# A nanobody on the helical face of an Ideonella Hpt domain

The surface this nanobody covers is a mostly helical face of an Hpt domain-containing protein from Ideonella, where hydrophobic side chains lie among polar and charged ones. All the structures and outcomes here express a computational model's view of the interface, and none comes from the bench.

The target: MRTEALAVLRSLDPAGGSMFVLRVLKTYLGSLDRYLPEILAARGRGDAAALRMVVHSLKSSSLQIGAEPFGQLCAEIERELVALGLDSPGMDQRLATLAVDAQGVRRRVEWTLAEEAAR

The starting nanobody: EVQLVESGGGLVQAGGSLRLFCAASGFNTDSDITAWLRQAPGKRREWVALIFGDPPLDYADSVKDRFTISRDNAKNTVSLQMNSLKPEDTAIYFCARMIIGYDALWGQGTQVTVSS

Numbering is sequential along each chain, with no antibody scheme. Target residues are always identified as such, and all others are the binder's.

At the outset, CDR1 meets target His56, Ser60 and Gln64, while CDR2 lies along the stretch from target Phe20 to Tyr35. CDR3 reaches the target's first helix, and framework residues cover target Leu12, Pro14 and Phe20.

## CDR3 and its neighbours

The first variant makes A96G and I99L in CDR3, and its predicted binding, set against the starting design, is a wash. Alanine and glycine alike only graze target Leu12, and Leu99 gives up a faint contact with target Gln64. Neither position seems to bear much load, and the starting design stays.

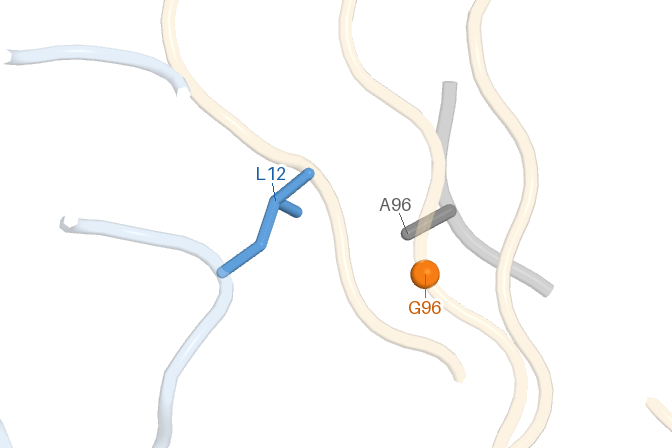
A96G beside target Leu12, with the old side chain gray, the new one orange and target residues blue. Dashes in these pictures mark polar contacts in a single prediction; the text follows the consensus of the predictions, so the two can differ.

After S31R in CDR1 and I100D in CDR3, predicted affinity is essentially unchanged. Arg31 gains a backbone hydrogen bond to target Gln64, while the charged Asp100 loses isoleucine's packing on target Ala5, Leu63 and Gln64. The effects may cancel, or both may be small. Neither substitution is kept.

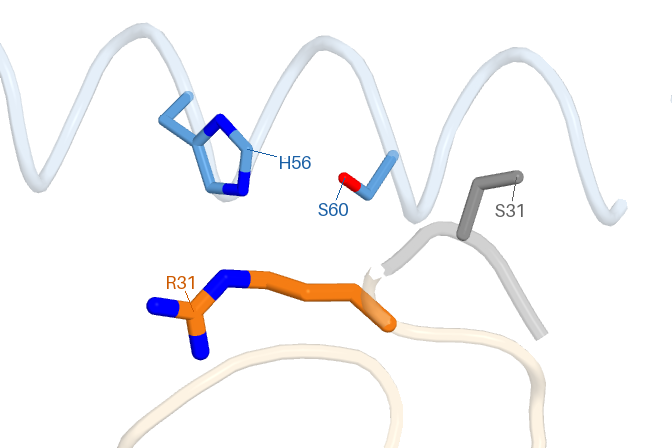
S31R with target His56 and Ser60.

For D32N in CDR1 with D54M in CDR2, the prediction is a gain of affinity. Position 32 still just brushes target Gln64, but Met54 packs on target Met53 and Ser57, where aspartate made little contact. Ser31 also gains hydrogen bonds to target His56 and Ser60, though Ile100 loosens. Shedding negative charge or adding nonpolar surface could explain it, and the pair goes forward in the best design so far.

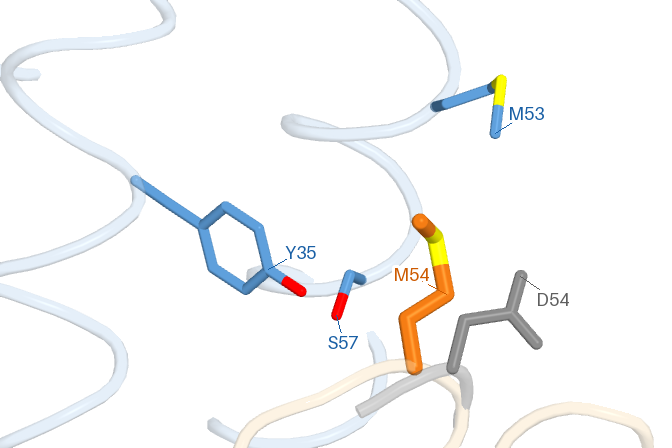
D54M with target Tyr35, Met53 and Ser57.

The bottom line on L50W in CDR2 and Y102F in CDR3 is poorer predicted binding, so both are dropped. Trp50 keeps leucine's packing on target Phe20 and Val24 and adds target Thr27, but nearby Phe52 loses some contacts. Tyr102 had packed on target Glu4 and Ala5 and hydrogen-bonded to target Glu68 and the backbone of target Leu63. Phenylalanine lacks the hydroxyl and keeps none of this, a plausible cause of the loss.

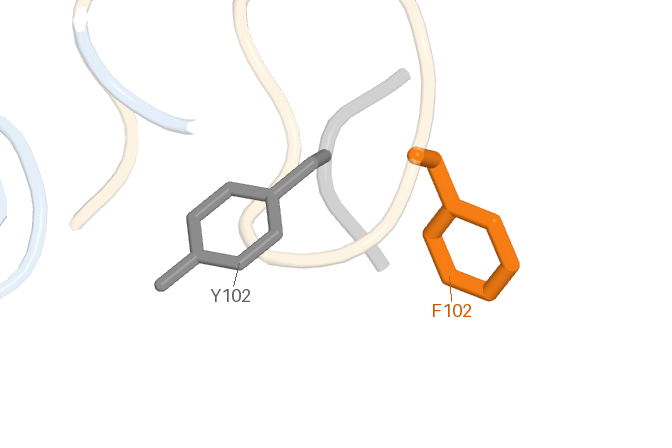
Y102F, with the old binder overlaid on the new pose and no target residue near enough to draw.

## CDR2 and the flanking loops

With F52L and P56F, both in CDR2, the expected binding outcome against the best design so far is a draw. The smaller Leu52 holds target Thr27 and Tyr28 but releases target Val24 and Ser61. Phe56 keeps proline's contact with target Ser31 and trades target Thr27 for target Tyr35, while Met54 loses its packing. Contacts are largely redistributed, and the pair is set aside.

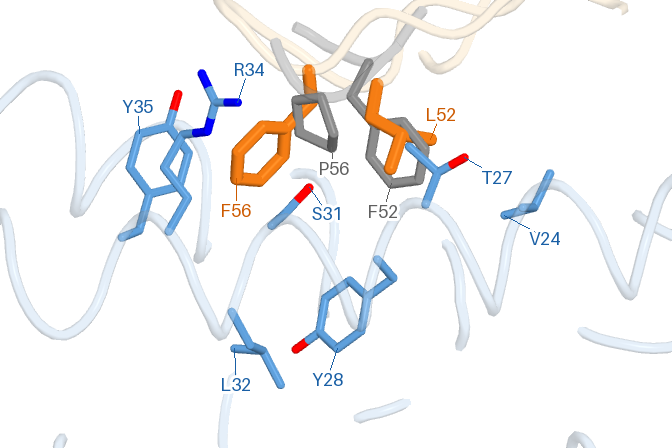
F52L and P56F among target Val24, Thr27, Tyr28, Ser31, Arg34 and Tyr35.

Modelled affinity after D30Y in CDR1 and P55K in CDR2 is reduced. Tyr30 loses aspartate's hydrogen bond to target His56, and Lys55 loses proline's backbone bond to target Tyr35. The hydrogen bonds from the binder's Ser31 go too. A bulky ring and a more flexible backbone could each unsettle these polar contacts, and neither substitution stays.

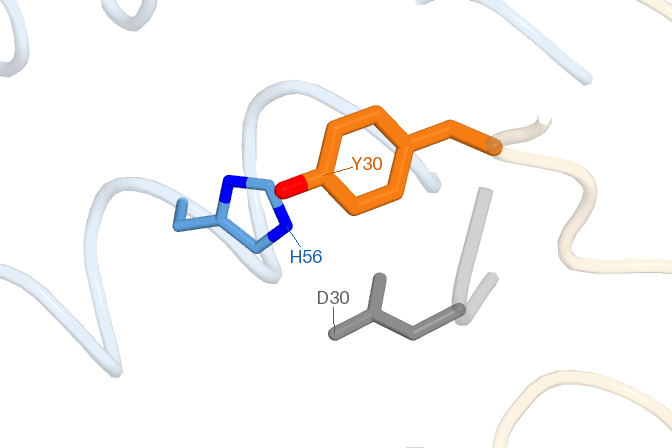
D30Y near target His56, with the old binder overlaid on the new pose.

For I33P in CDR1 with P56G in CDR2, the predicted outcome is a large loss of affinity. Pro33 still packs on target Gln64 but loses the backbone hydrogen bond to it, as might happen when a residue has no amide hydrogen to donate. Gly56 has no side chain to replace proline's packing on target Thr27 and Ser31. Both loops may be distorted, and the variant is discarded.

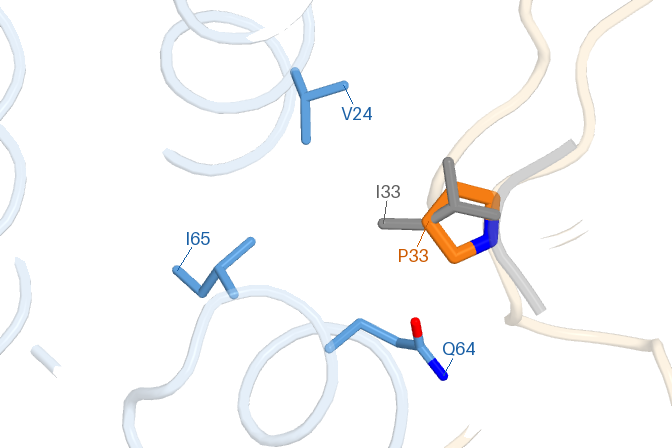
I33P with target Val24, Gln64 and Ile65.

Combining F52L in CDR2 with M98V in CDR3 comes down to improved predicted binding, and both are carried forward. Leu52 again keeps only target Thr27 and Tyr28. Val98 retains methionine's packing on target Val8 and Gln64 but not on target Leu9, and Pro56 picks up target Gly30. The contacts do not readily explain the gain, though smaller side chains may let the surfaces settle together.

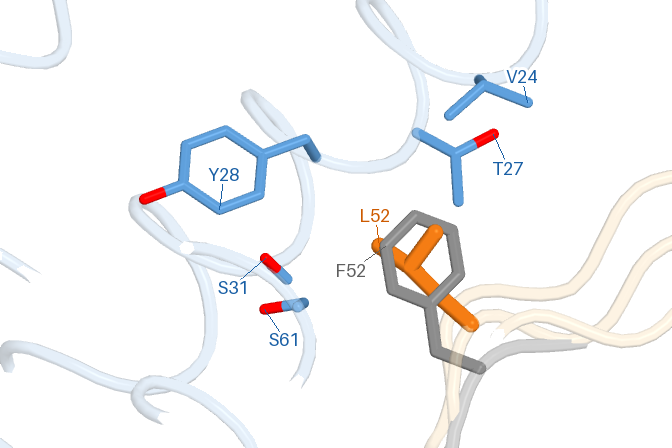
F52L with target Val24, Thr27, Tyr28, Ser31 and Ser61.

The predicted result for P56F in CDR2 and I100L in CDR3, relative to that design, is a gain. Phe56 extends proline's contacts with target Gly30 and Ser31 to target Arg34 and Tyr35, good partners for an aromatic ring. Leu100 makes no lasting contact where isoleucine made faint ones, and Met54 loses its packing. Both substitutions are kept. The ring is the tempting explanation, but it brought no net gain in its earlier pairing, so context probably matters.

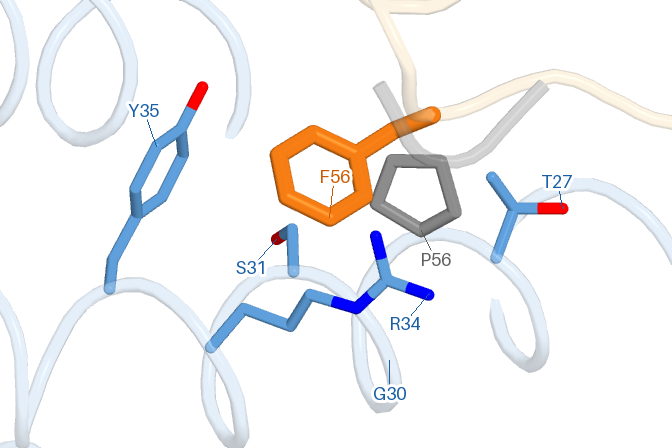
P56F with target Thr27, Gly30, Ser31, Arg34 and Tyr35.

After N32T in CDR1 and A104Y in CDR3, computed affinity is sharply reduced. Position 32 remains marginal to target Gln64. Tyr104 packs on target Val8, Ser11 and Leu12, a patch alanine scarcely reached, yet Ile33, Leu50 and Phe56 each lose a contact. The ring may be wedging the binder out of position, and the pair is dropped.

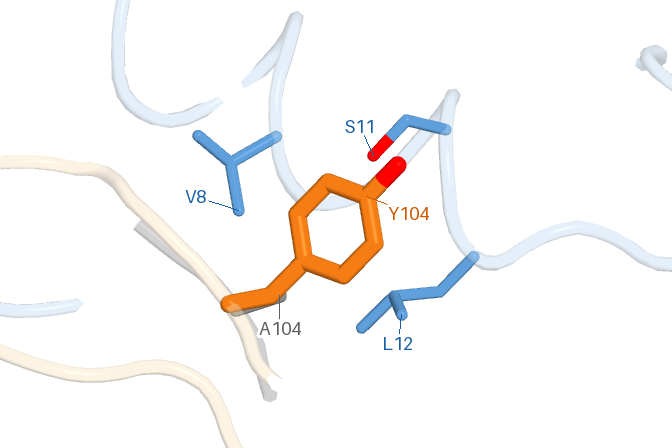
A104Y with target Val8, Ser11 and Leu12.

For D30V in CDR1 with F56L in CDR2, the model predicts a loss of affinity. Val30 gives up what is by now only a light touch on target His56. Leu56 keeps target Ser31 and Tyr35 but loses target Gly30 and Arg34, perhaps because it lacks the ring's broad face. Aspartate and phenylalanine stay.

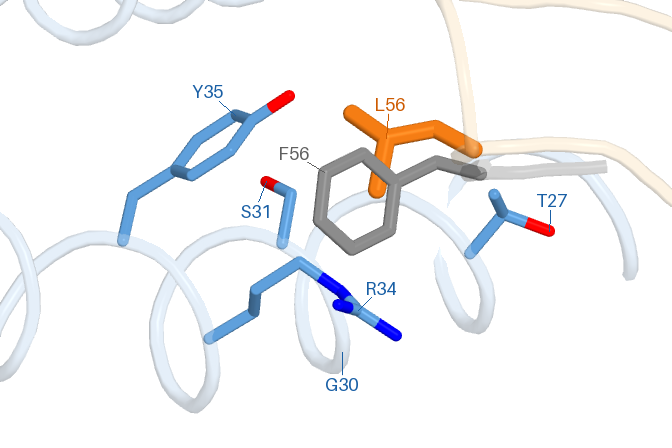
F56L with target Thr27, Gly30, Ser31, Arg34 and Tyr35.

The verdict on L57A, a lone substitution in CDR2, is improved predicted binding, and it joins the best design so far. Leucine and alanine both merely skim target Thr27, but Met54 gains a backbone hydrogen bond to target Tyr35. The benefit is probably indirect, with the shorter side chain letting the loop seat differently.

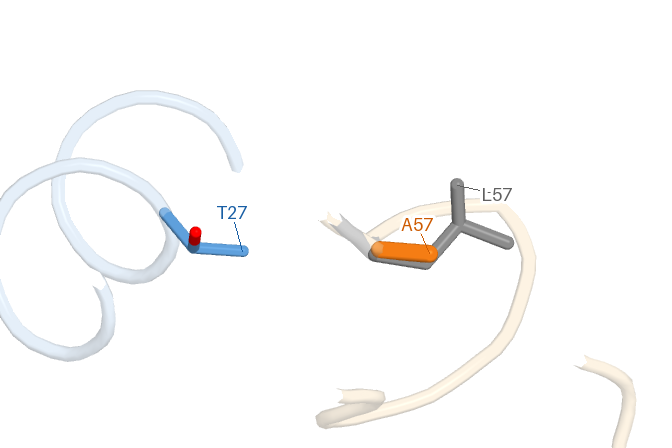
L57A beside target Thr27.

## CDR1 and the edges of the interface

The modelled binding outcome for S31D in CDR1 and I99N in CDR3, against the best design so far, is a wash. Asp31 keeps serine's backbone bond to target Gln64 and adds a hydrogen bond to target Ser57. Position 99 has no stable contact either way, while Phe56 and Tyr102 each shed one. Nothing is carried forward.

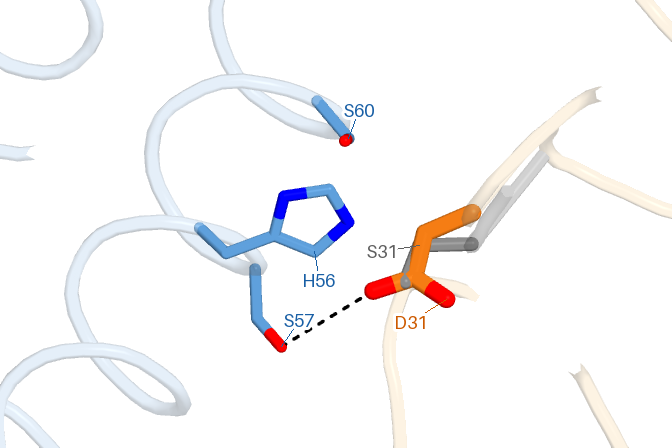
S31D with target His56, Ser57 and Ser60.

With S31D alone, expected affinity is about the same, so serine stays. The bond to target Ser57 reappears, but Asp30 loses its bond to target His56, and Met54 its bond to target Tyr35. The new interaction seems to replace others without adding to them.

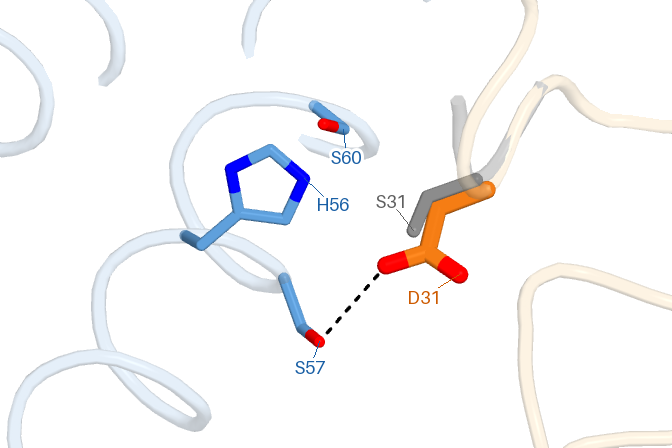
S31D as a single substitution, with target His56, Ser57 and Ser60.

For F56Y in CDR2 and A104W in CDR3, the prediction is a steep loss of affinity. Tyr56 keeps phenylalanine's contacts except target Gly30. Trp104 goes far beyond alanine, packing on target Val8, Leu9, Leu12 and Phe20 and hydrogen-bonding to the backbone of target Val8. However, framework Leu37 and Trp47 come off target Pro14. This echoes Tyr104 and suggests crowding, although neither ring is tested alone. Both substitutions are dropped.

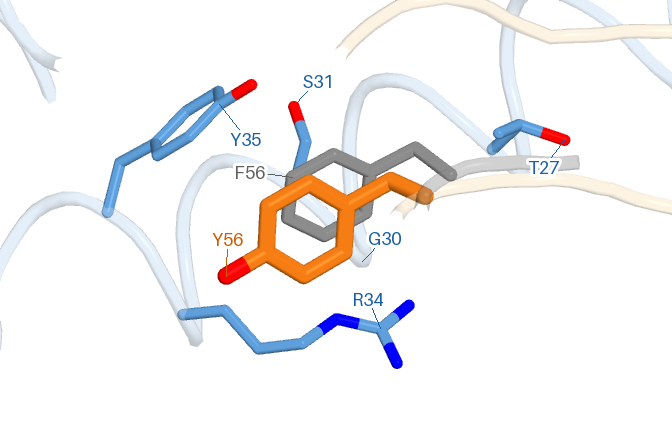
F56Y with target Thr27, Gly30, Ser31, Arg34 and Tyr35.

The upshot of S31D in CDR1 with D103E in CDR3 is that predicted binding is unaffected, and neither is adopted. Asp31 only preserves the backbone bond to target Gln64, which needs no particular side chain. Glu103, like aspartate, hardly reaches target Val8. Tyr102 gains a bond to the backbone of target Leu63, without evident benefit.

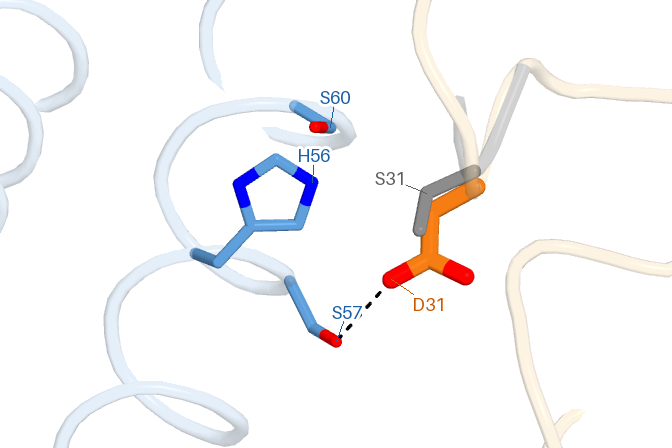
S31D from the variant with D103E, beside target His56, Ser57 and Ser60.

For D58R in CDR2 and D103V in CDR3, the predicted outcome against the best design so far is a heavy loss. The model cannot place this variant with confidence, so its contacts are unknown. Asp103 had been peripheral, but Asp58 formed a salt bridge with target Arg23. Arginine would put like charges together, the likeliest cause. The pair is discarded.

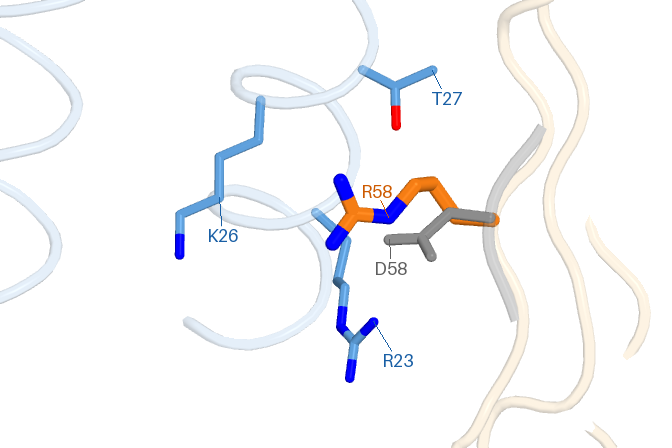
D58R overlaid on the earlier design's pose, with target Arg23, Lys26 and Thr27.

## The whole interface

The best design overall carries D32N, F52L, D54M, P56F, L57A, M98V and I100L. Its predicted binding is far better than the starting design's, and its interface is modelled with confidence.

Its sequence: EVQLVESGGGLVQAGGSLRLFCAASGFNTDSNITAWLRQAPGKRREWVALILGMPFADYADSVKDRFTISRDNAKNTVSLQMNSLKPEDTAIYFCARVILGYDALWGQGTQVTVSS

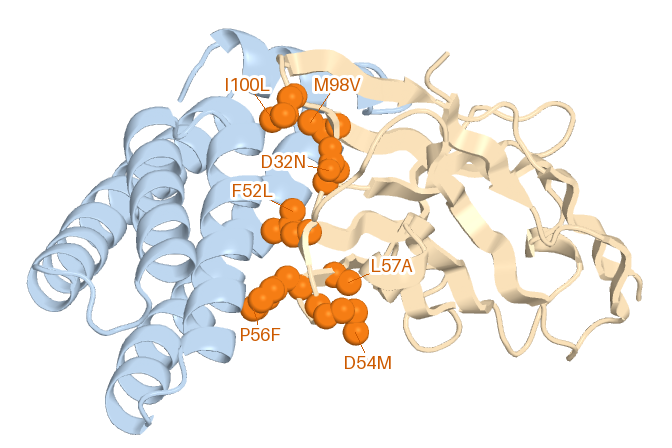
The final complex, with the target pale blue, the binder pale orange and side chains that differ from the start as orange spheres.

Most substitutions came in pairs, so individual preferences are inferences. The predictions favor a hydrophobic core, with Trp47 and Leu50 over target Phe20, Leu52 on target Thr27 and Tyr28, and Val98 on target Val8. Beside it, they favor phenylalanine at 56 against target Arg34 and Tyr35, and a small residue at 57.

Around that core, they favor an acid at 58 facing target Arg23, a tyrosine at 102 that can bond to target Glu68, aspartate at 30 near target His56, and a backbone at 33 free to bond with target Gln64. Positions 31, 99 and 100 look tolerant. The changes to avoid appear to be a positive charge at 58, proline at 33 together with glycine at 56, and large aromatics at 104, where extra local contacts come with much weaker predicted binding.